# Mutating a nanobody against a Mammaliicoccus transcriptional regulator

Our target was a helix-turn-helix transcriptional regulator from Mammaliicoccus.

The target sequence: MNKLKELRLENKYTQIKLSEVLNIPKSTYASYEQEHRSLPIKVAIILGDLYGVDWKIFLRNKYAIRTMKYITRTLDLFD

The starting nanobody, numbered sequentially along its chain: QVQLQESGGGLVQAGGSLRLSCAASGSIEDFIRSGWYRQAPGKQRELVAAIFLFGGILYANSVKGRFTISRDNAANTVYLQMNSLKPEDTAVYYCNVNDLGDSGDSVRYWGQGTQVTVSS

Co-folded model of the target and the binder:
Amino acid sequence: MNKLKELRLENKYTQIKLSEVLNIPKSTYASYEQEHRSLPIKVAIILGDLYGVDWKIFLRNKYAIRTMKYITRTLDLFD
Amino acid sequence: QVQLQESGGGLVQAGGSLRLSCAASGSIEDFIRSGWYRQAPGKQRELVAAIFLFGGILYANSVKGRFTISRDNAANTVYLQMNSLKPEDTAVYYCNVNDLGDSGDSVRYWGQGTQVTVSS
């Protein structure tokens, strides 16, 4: 962490701007930066795309990364 | 592979309007990002507007209030309505979509570009 805040400031975005990109309340985004709420995989994917980084860098456990490959493939099945 | 077909560019007087269209060969609502970039002579390609996976929208500051991005999911088409055009908007406009690849990496697809020229 906090990697989210670091990348946001490097790219000169406000928390409000990110909440617009993610289509979520600003307070929800703020809770991800404060680590009061776990970062959902779908949010990580959008932020990785926005910042041009591998979204998996937001994950703390490398074994969870292998599981994420399966989960990201099923994103088209949600929504 | 995703194929993108752009249309709607042309020559217009300052203050005028144009509407760009980009038809995609896949489901437009499933992409991580769909949007428009532009490149003016001697400048780097820049983001103009994008729609993200959950419907969030981002505009470049230079086009806010004048341009509107939208999509028609049934037609798999993304649009850019450009109003109050200025000579500074002159550029080649590129449709872009980003999707997840099989390995979880982002895969970028680009259209061929359409010229927009705004005369004073």

Every structure and outcome here was predicted computationally, and none was tested at the bench.

## 1. F52L and G104Y

Let's begin with two of the binder's loops. In CDR2, F52 rested against target V21, I46 and L50, and in CDR3, the backbone of G104 hydrogen-bonded to target W55. The bottom line on F52L with G104Y was much poorer predicted binding.

This mutant could not be placed reliably on the target. Leucine may have underfilled the hydrophobic patch, or tyrosine may have crowded a turn suited to glycine. The starting nanobody remained our working design.

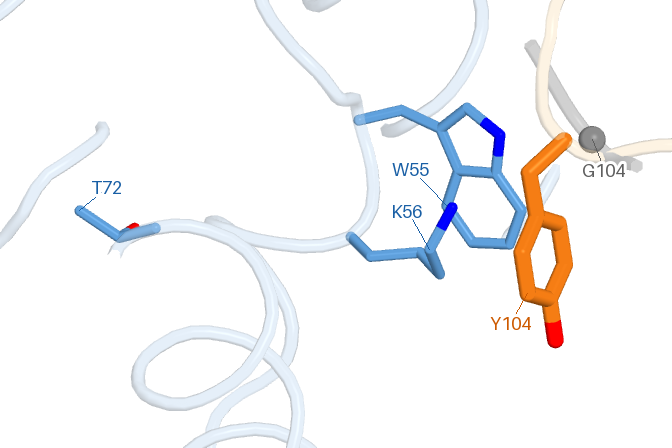
G104Y near target W55, K56 and T72, with the old side chain gray, the new one orange and target residues blue. The close-ups each come from a single predicted structure, whose polar contacts are dashed; the text counts only contacts that most of the models share.

## 2. I57T and D105E

Binder I57, in CDR2, only grazed target E20, and D105, in CDR3, only grazed target K56. With I57T and D105E, predicted affinity went sharply up.

T57 formed a backbone-to-backbone hydrogen bond with target E20, while E105 found no lasting partner. The smaller, more polar threonine may have let the two backbones settle together, though we cannot divide the credit. Both mutations entered the working design.

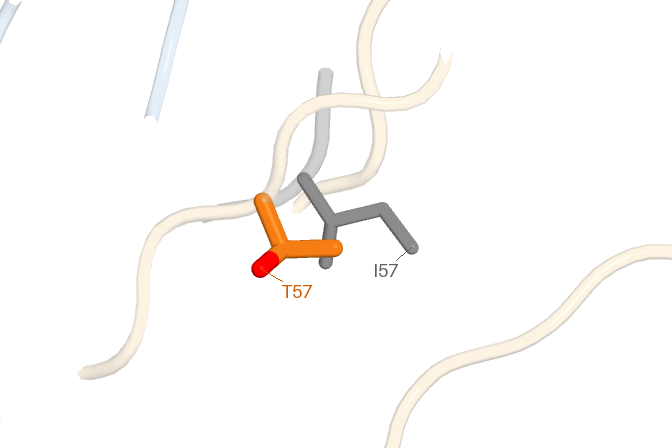
I57T, with no target residue near enough to be drawn.

## 3. F54S and L58I

In CDR2, F54 lay against target K42 and I46, its backbone bonded to target N23, while L58 touched target K17 and V21. Introduce F54S and L58I, and what you got was essentially no shift in predicted binding.

S54 kept the N23 bond, touched target L22 and hydrogen-bonded to the backbone of V21. I58 made only glancing contact, and the bond to target E20 disappeared, but binder S103 and G104 gained backbone bonds to target K56 and W55. Gains and losses perhaps cancelled, and the working design stood.

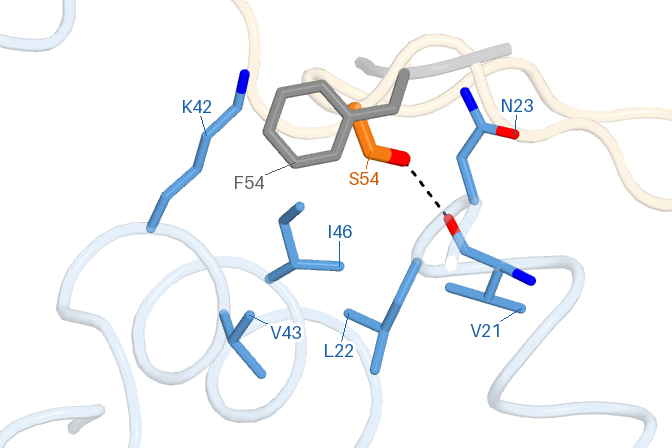
F54S among target V21, L22, N23, K42, V43 and I46.

## 4. F54Q and T57K

Here glutamine replaced the binder's F54 ring beside target K42 and I46, and lysine replaced T57, the backbone partner of target E20. The mutant was predicted to associate about as readily as the working design.

Q54 retained target N23 and I46 and bonded to the backbone of L22, while binder S103 reached target K56. K57 kept the E20 bond, which makes sense for a bond that uses no side-chain atoms. Apparently position 54 could manage without a ring. Neither mutation was kept.

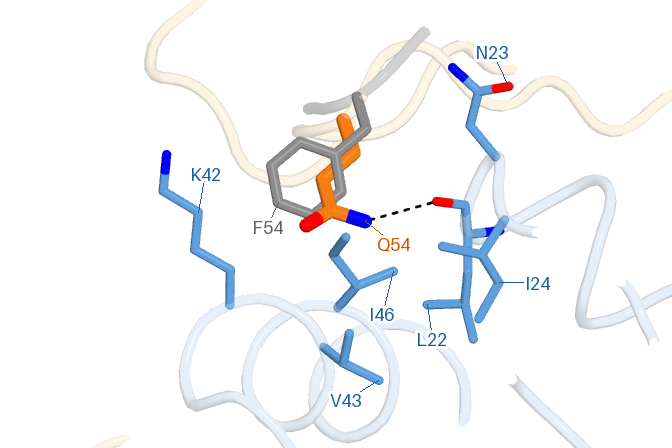
F54Q among target L22, N23, I24, K42, V43 and I46.

## 5. R33I and F54I

Now to CDR1, where R33 formed a salt bridge with target D49. It became isoleucine, as did binder F54, next to target N23, K42 and I46. If this mutant were made, the prediction said, binding would probably be severely compromised.

No dependable binding arrangement emerged. Since position 54 had accepted other residues, the lost positive charge was the likelier cause. We kept the working design.

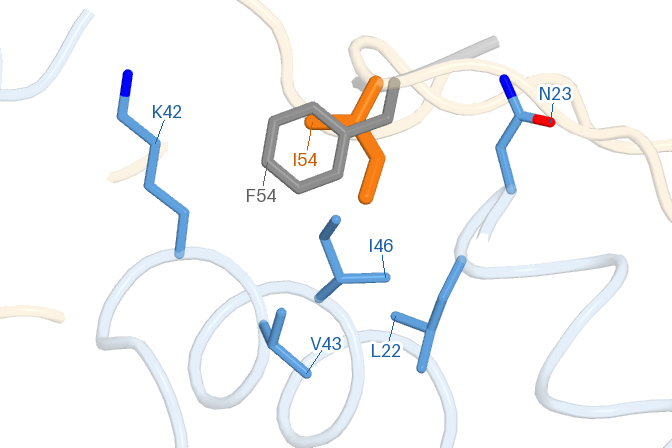
F54I laid onto the working design's pose, with target L22, N23, K42, V43 and I46.

## 6. F52Y and T57F

This pair added a hydroxyl to binder F52, which sat on target V21 and I46, and put a ring at T57, opposite target E20. Versus the working design, the mutant was predicted to be much the weaker binder.

Yet both positions kept their contacts, and binder S103 gained a bond to target K56, so the contacts did not explain the drop. Burying a hydroxyl against hydrocarbon may have been costly. Neither mutation went forward.

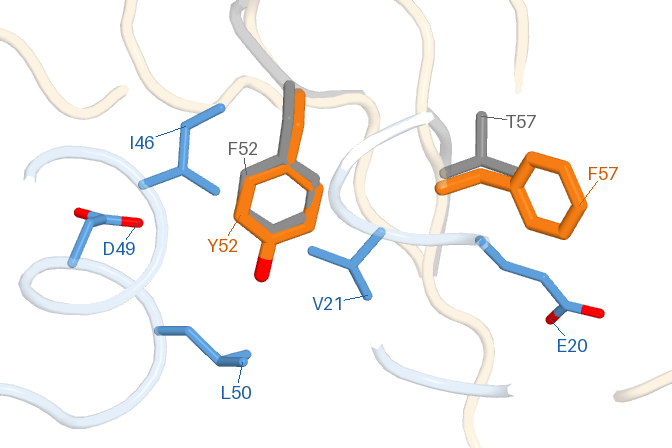
F52Y and T57F with target E20, V21, I46, D49 and L50.

## 7. F52M and F54Q

What about exchanging both CDR2 phenylalanines? F52 touched target V21 and I46, and F54 touched target N23, K42 and I46. The bottom line on F52M with F54Q was poorer predicted binding.

M52 reached the same partners, while Q54 traded target K42 for a bond to the L22 backbone. F54Q had been tolerated in mutant 4, so suspicion fell on methionine, a flexible substitute for a flat, rigid ring. The working design was unchanged.

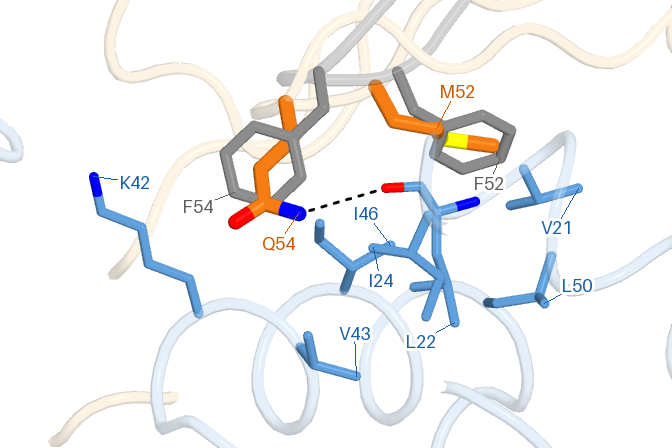
F54Q and F52M with target V21, L22, I24, K42, V43, I46 and L50.

## 8. D30S and L58I

Binder D30, in CDR1, had no stable partner, whereas L58 leaned on target K17 and V21. With D30S and L58I, computed affinity went steeply down.

S30 was equally unengaged. I58 held K17 but lost V21, and the T57 bond to target E20 went too, although binder S103 gained one to target K56. Isoleucine's earlier branching may have fitted poorly, but mutant 3 had carried it at no net cost, so the size of this drop remained unexplained. Both mutations were dropped.

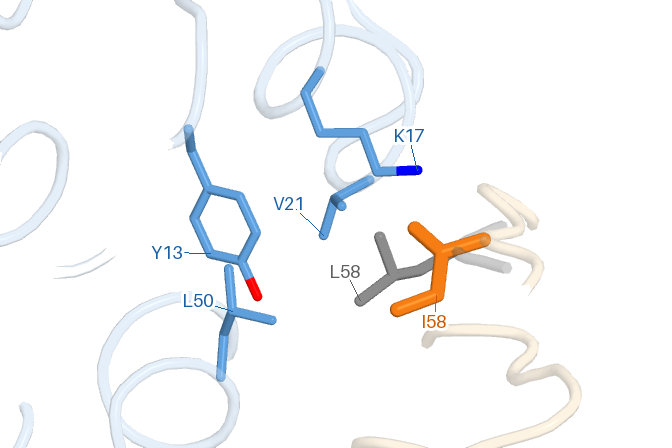
L58I with target Y13, K17, V21 and L50.

## 9. R33K and F54W

Lysine now replaced binder R33 opposite target D49, and tryptophan replaced F54 against target K42 and I46. Introduce that pair, and what you got was a large decline in predicted binding.

The complex was too uncertain for us to read contacts. Lysine keeps the charge but lacks arginine's reach and forked hydrogen-bonding group, and tryptophan may have been too bulky. Either could have mattered, and the working design stayed.

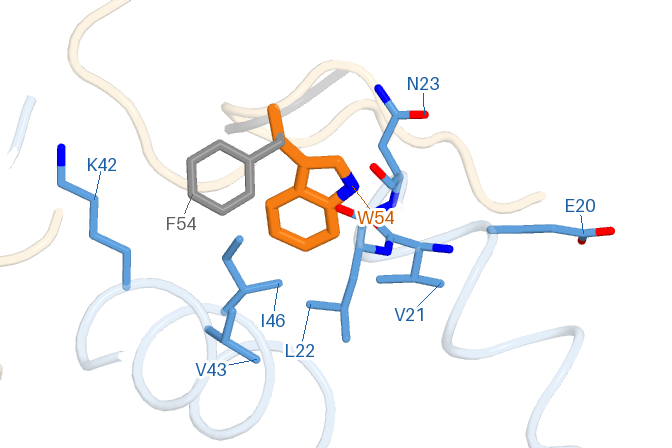
F54W laid onto the working design's pose, with target E20, V21, L22, N23, K42, V43 and I46.

## 10. R33Y and T57Y

Tyrosines took the places of binder R33, salt-bridged to target D49, and T57, backbone-bonded to target E20. This mutant was predicted to associate far less readily than the working design.

Again, no convincing placement appeared. Losing the salt bridge was a plausible cause, although an aromatic residue at 57 had now accompanied two large declines. We carried neither forward.

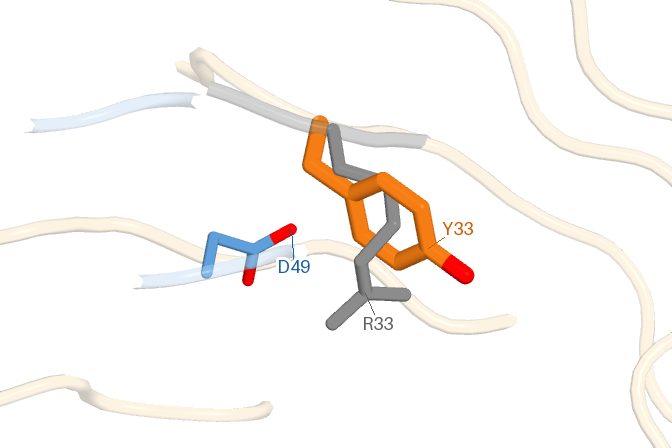
R33Y laid onto the working design's pose, with target D49.

## 11. D30N and L53G

D30N neutralized a binder residue with no regular contact, and L53G removed a CDR2 side chain that rested on target I46. If these mutations were made, binding would be expected to improve.

N30 hydrogen-bonded to the backbone of target L75. G53 only brushed target I46 and F78, but notice its neighbours at the interface: binder F54 now met F78, and L100 met target L77. Less bulk and less negative charge may have let the target's acidic, partly hydrophobic tail approach. Both mutations joined the working design.

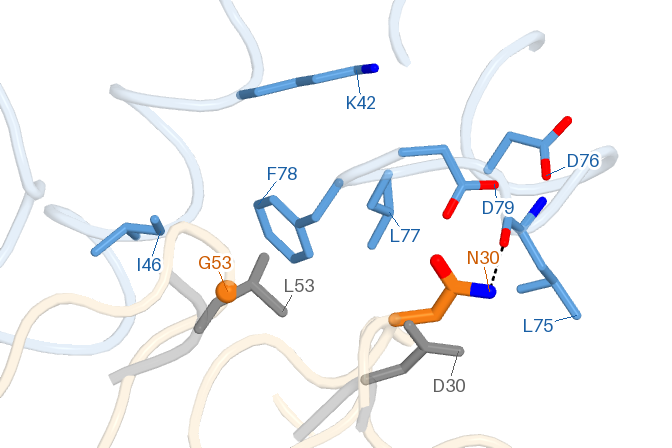
D30N and L53G with target K42, I46 and L75 through D79.

## 12. L58E and S106I

Binder L58 lay against target K17 and V21, and S106, in CDR3, hydrogen-bonded to target D49. Versus the working design, the L58E and S106I mutant was computed to be a far weaker binder.

It gave no trustworthy complex. Glutamate might have paired with K17, but it also brought charge toward hydrophobic V21, and isoleucine had no hydroxyl to offer D49. The working design stood.

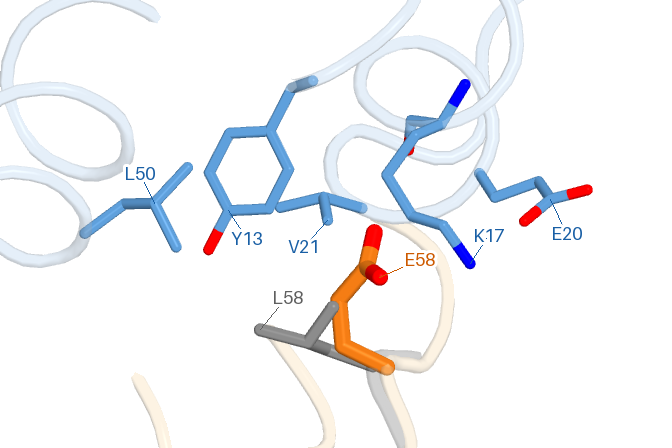
L58E laid onto the working design's pose, with target Y13, K17, E20, V21 and L50.

## 13. I32T and R33K

Back in CDR1, I32 nestled against target I45, I46 and D49, while R33 held D49 by a salt bridge and a bond to its backbone. The bottom line on I32T with R33K was much poorer modelled binding.

T32 touched target I45 and F78 and hydrogen-bonded to D49, but left I46. K33 touched D49 without a salt bridge, and binder L100 lost target L77. Positive charge alone seemed insufficient at 33, though lost hydrophobic contact could also have contributed. Neither mutation was retained.

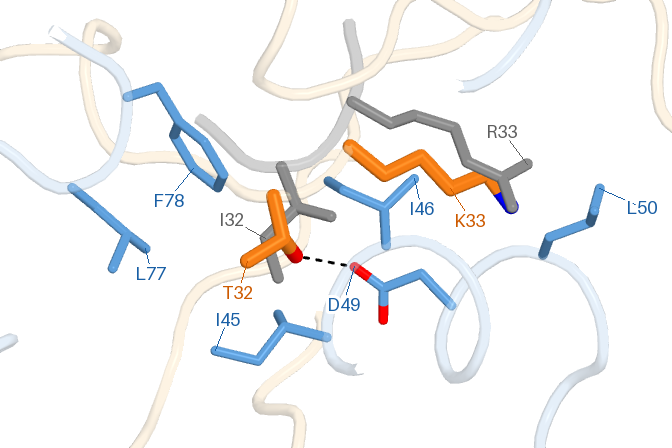
I32T and R33K with target I45, I46, D49, L50, L77 and F78.

## 14. F54T and G104Q

By now binder F54 contacted target N23, K42, I46 and F78, and the G104 backbone bonded to target W55. With F54T and G104Q, predicted affinity fell a long way.

The nanobody shifted on the target. T54 engaged target V21, L22 and N23, and Q104 scarcely reached W55. Binder R33 lay against target D49 but lost its bond to that backbone, T57 lost target E20, and L100 left target I45. Perhaps CDR3 needed glycine's flexibility, or the F78 contact had become important. The working design was unchanged.

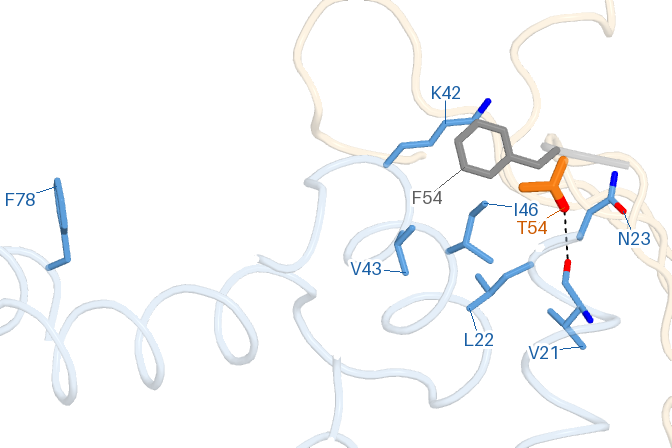
F54T with target V21, L22, N23, K42, V43, I46 and F78.

## 15. F54L and N98S

Leucine replaced binder F54 against target K42, I46 and F78, and serine replaced N98, a CDR3 residue that touched and hydrogen-bonded to target D49. Introduce these two, and what you got was an improvement in predicted binding.

L54 kept target N23, I46 and F78, S98 kept the D49 bond, and binder R33 settled against D49 again. Smaller residues with similar chemistry may have eased crowding, though neither was tested alone. Both entered the working design.

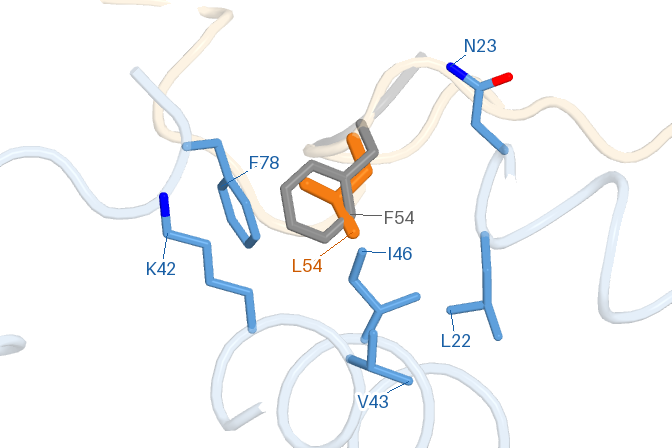
F54L with target L22, N23, K42, V43, I46 and F78.

## 16. F52L and G53E

Binder F52 covered target V21, I46 and L50, while G53 skimmed target I46 and F78. With F52L and G53E, the mutant was predicted to associate far less readily than the working design.

Salt bridges appeared from binder E53 to target K42 and from binder R108 to target D49. However, L52 lost target L50, T57 lost target E20, and L58 lost target K17. The new charge pairs apparently could not make up for a loosened CDR2, and both mutations were left behind.

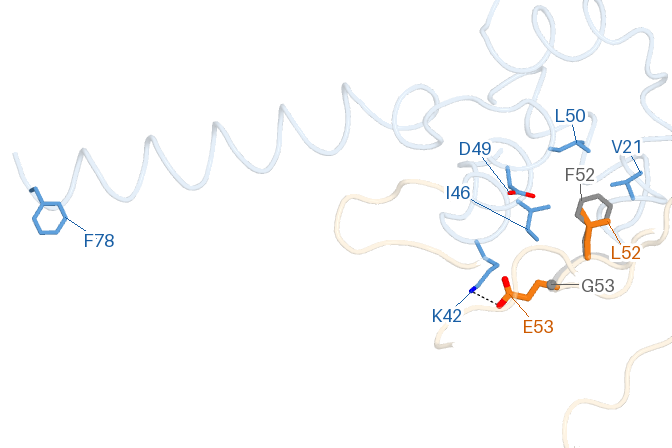
F52L and G53E with target V21, K42, I46, D49, L50 and F78.

## What the predictions favored

The best design overall was mutant 15, which carried D30N, L53G, F54L, I57T, N98S and D105E and was predicted to bind far better than the starting nanobody.

Its sequence: QVQLQESGGGLVQAGGSLRLSCAASGSIENFIRSGWYRQAPGKQRELVAAIFGLGGTLYANSVKGRFTISRDNAANTVYLQMNSLKPEDTAVYYCNVSDLGDSGESVRYWGQGTQVTVSS

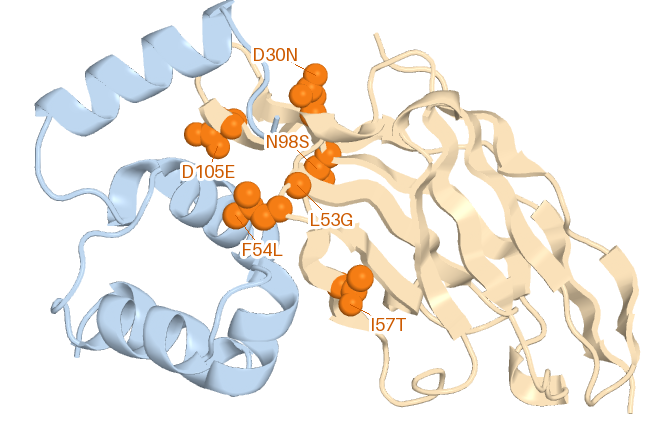
The final complex, with the target pale blue, the binder pale orange and side chains that differ from the start as orange spheres.

So what did this target want? The predictions favored hydrophobic cover for target V21, I45, I46 and L50 and the tail residues L77 and F78, supplied by binder I32, F52, L54, L58 and L100. Around target D49, they favored arginine at binder position 33 and small hydrogen-bond donors at 98 and 106. Backbone bonds completed the interface, from binder 54, 57, 103 and 104 to target N23, E20, K56 and W55, respectively.

They also favored room to settle, with glycine at 53 alongside neutral N30, leucine at 54 alongside S98, and threonine at 57 alongside E105. They disfavored replacing R33, F52 or G104, putting aromatics at 57, or making 32 or 58 polar. Because mutations came in pairs, each preference remained an inference, but extra polar contacts repeatedly failed to rescue predicted binding when the hydrophobic contacts or the arginine salt bridge gave way.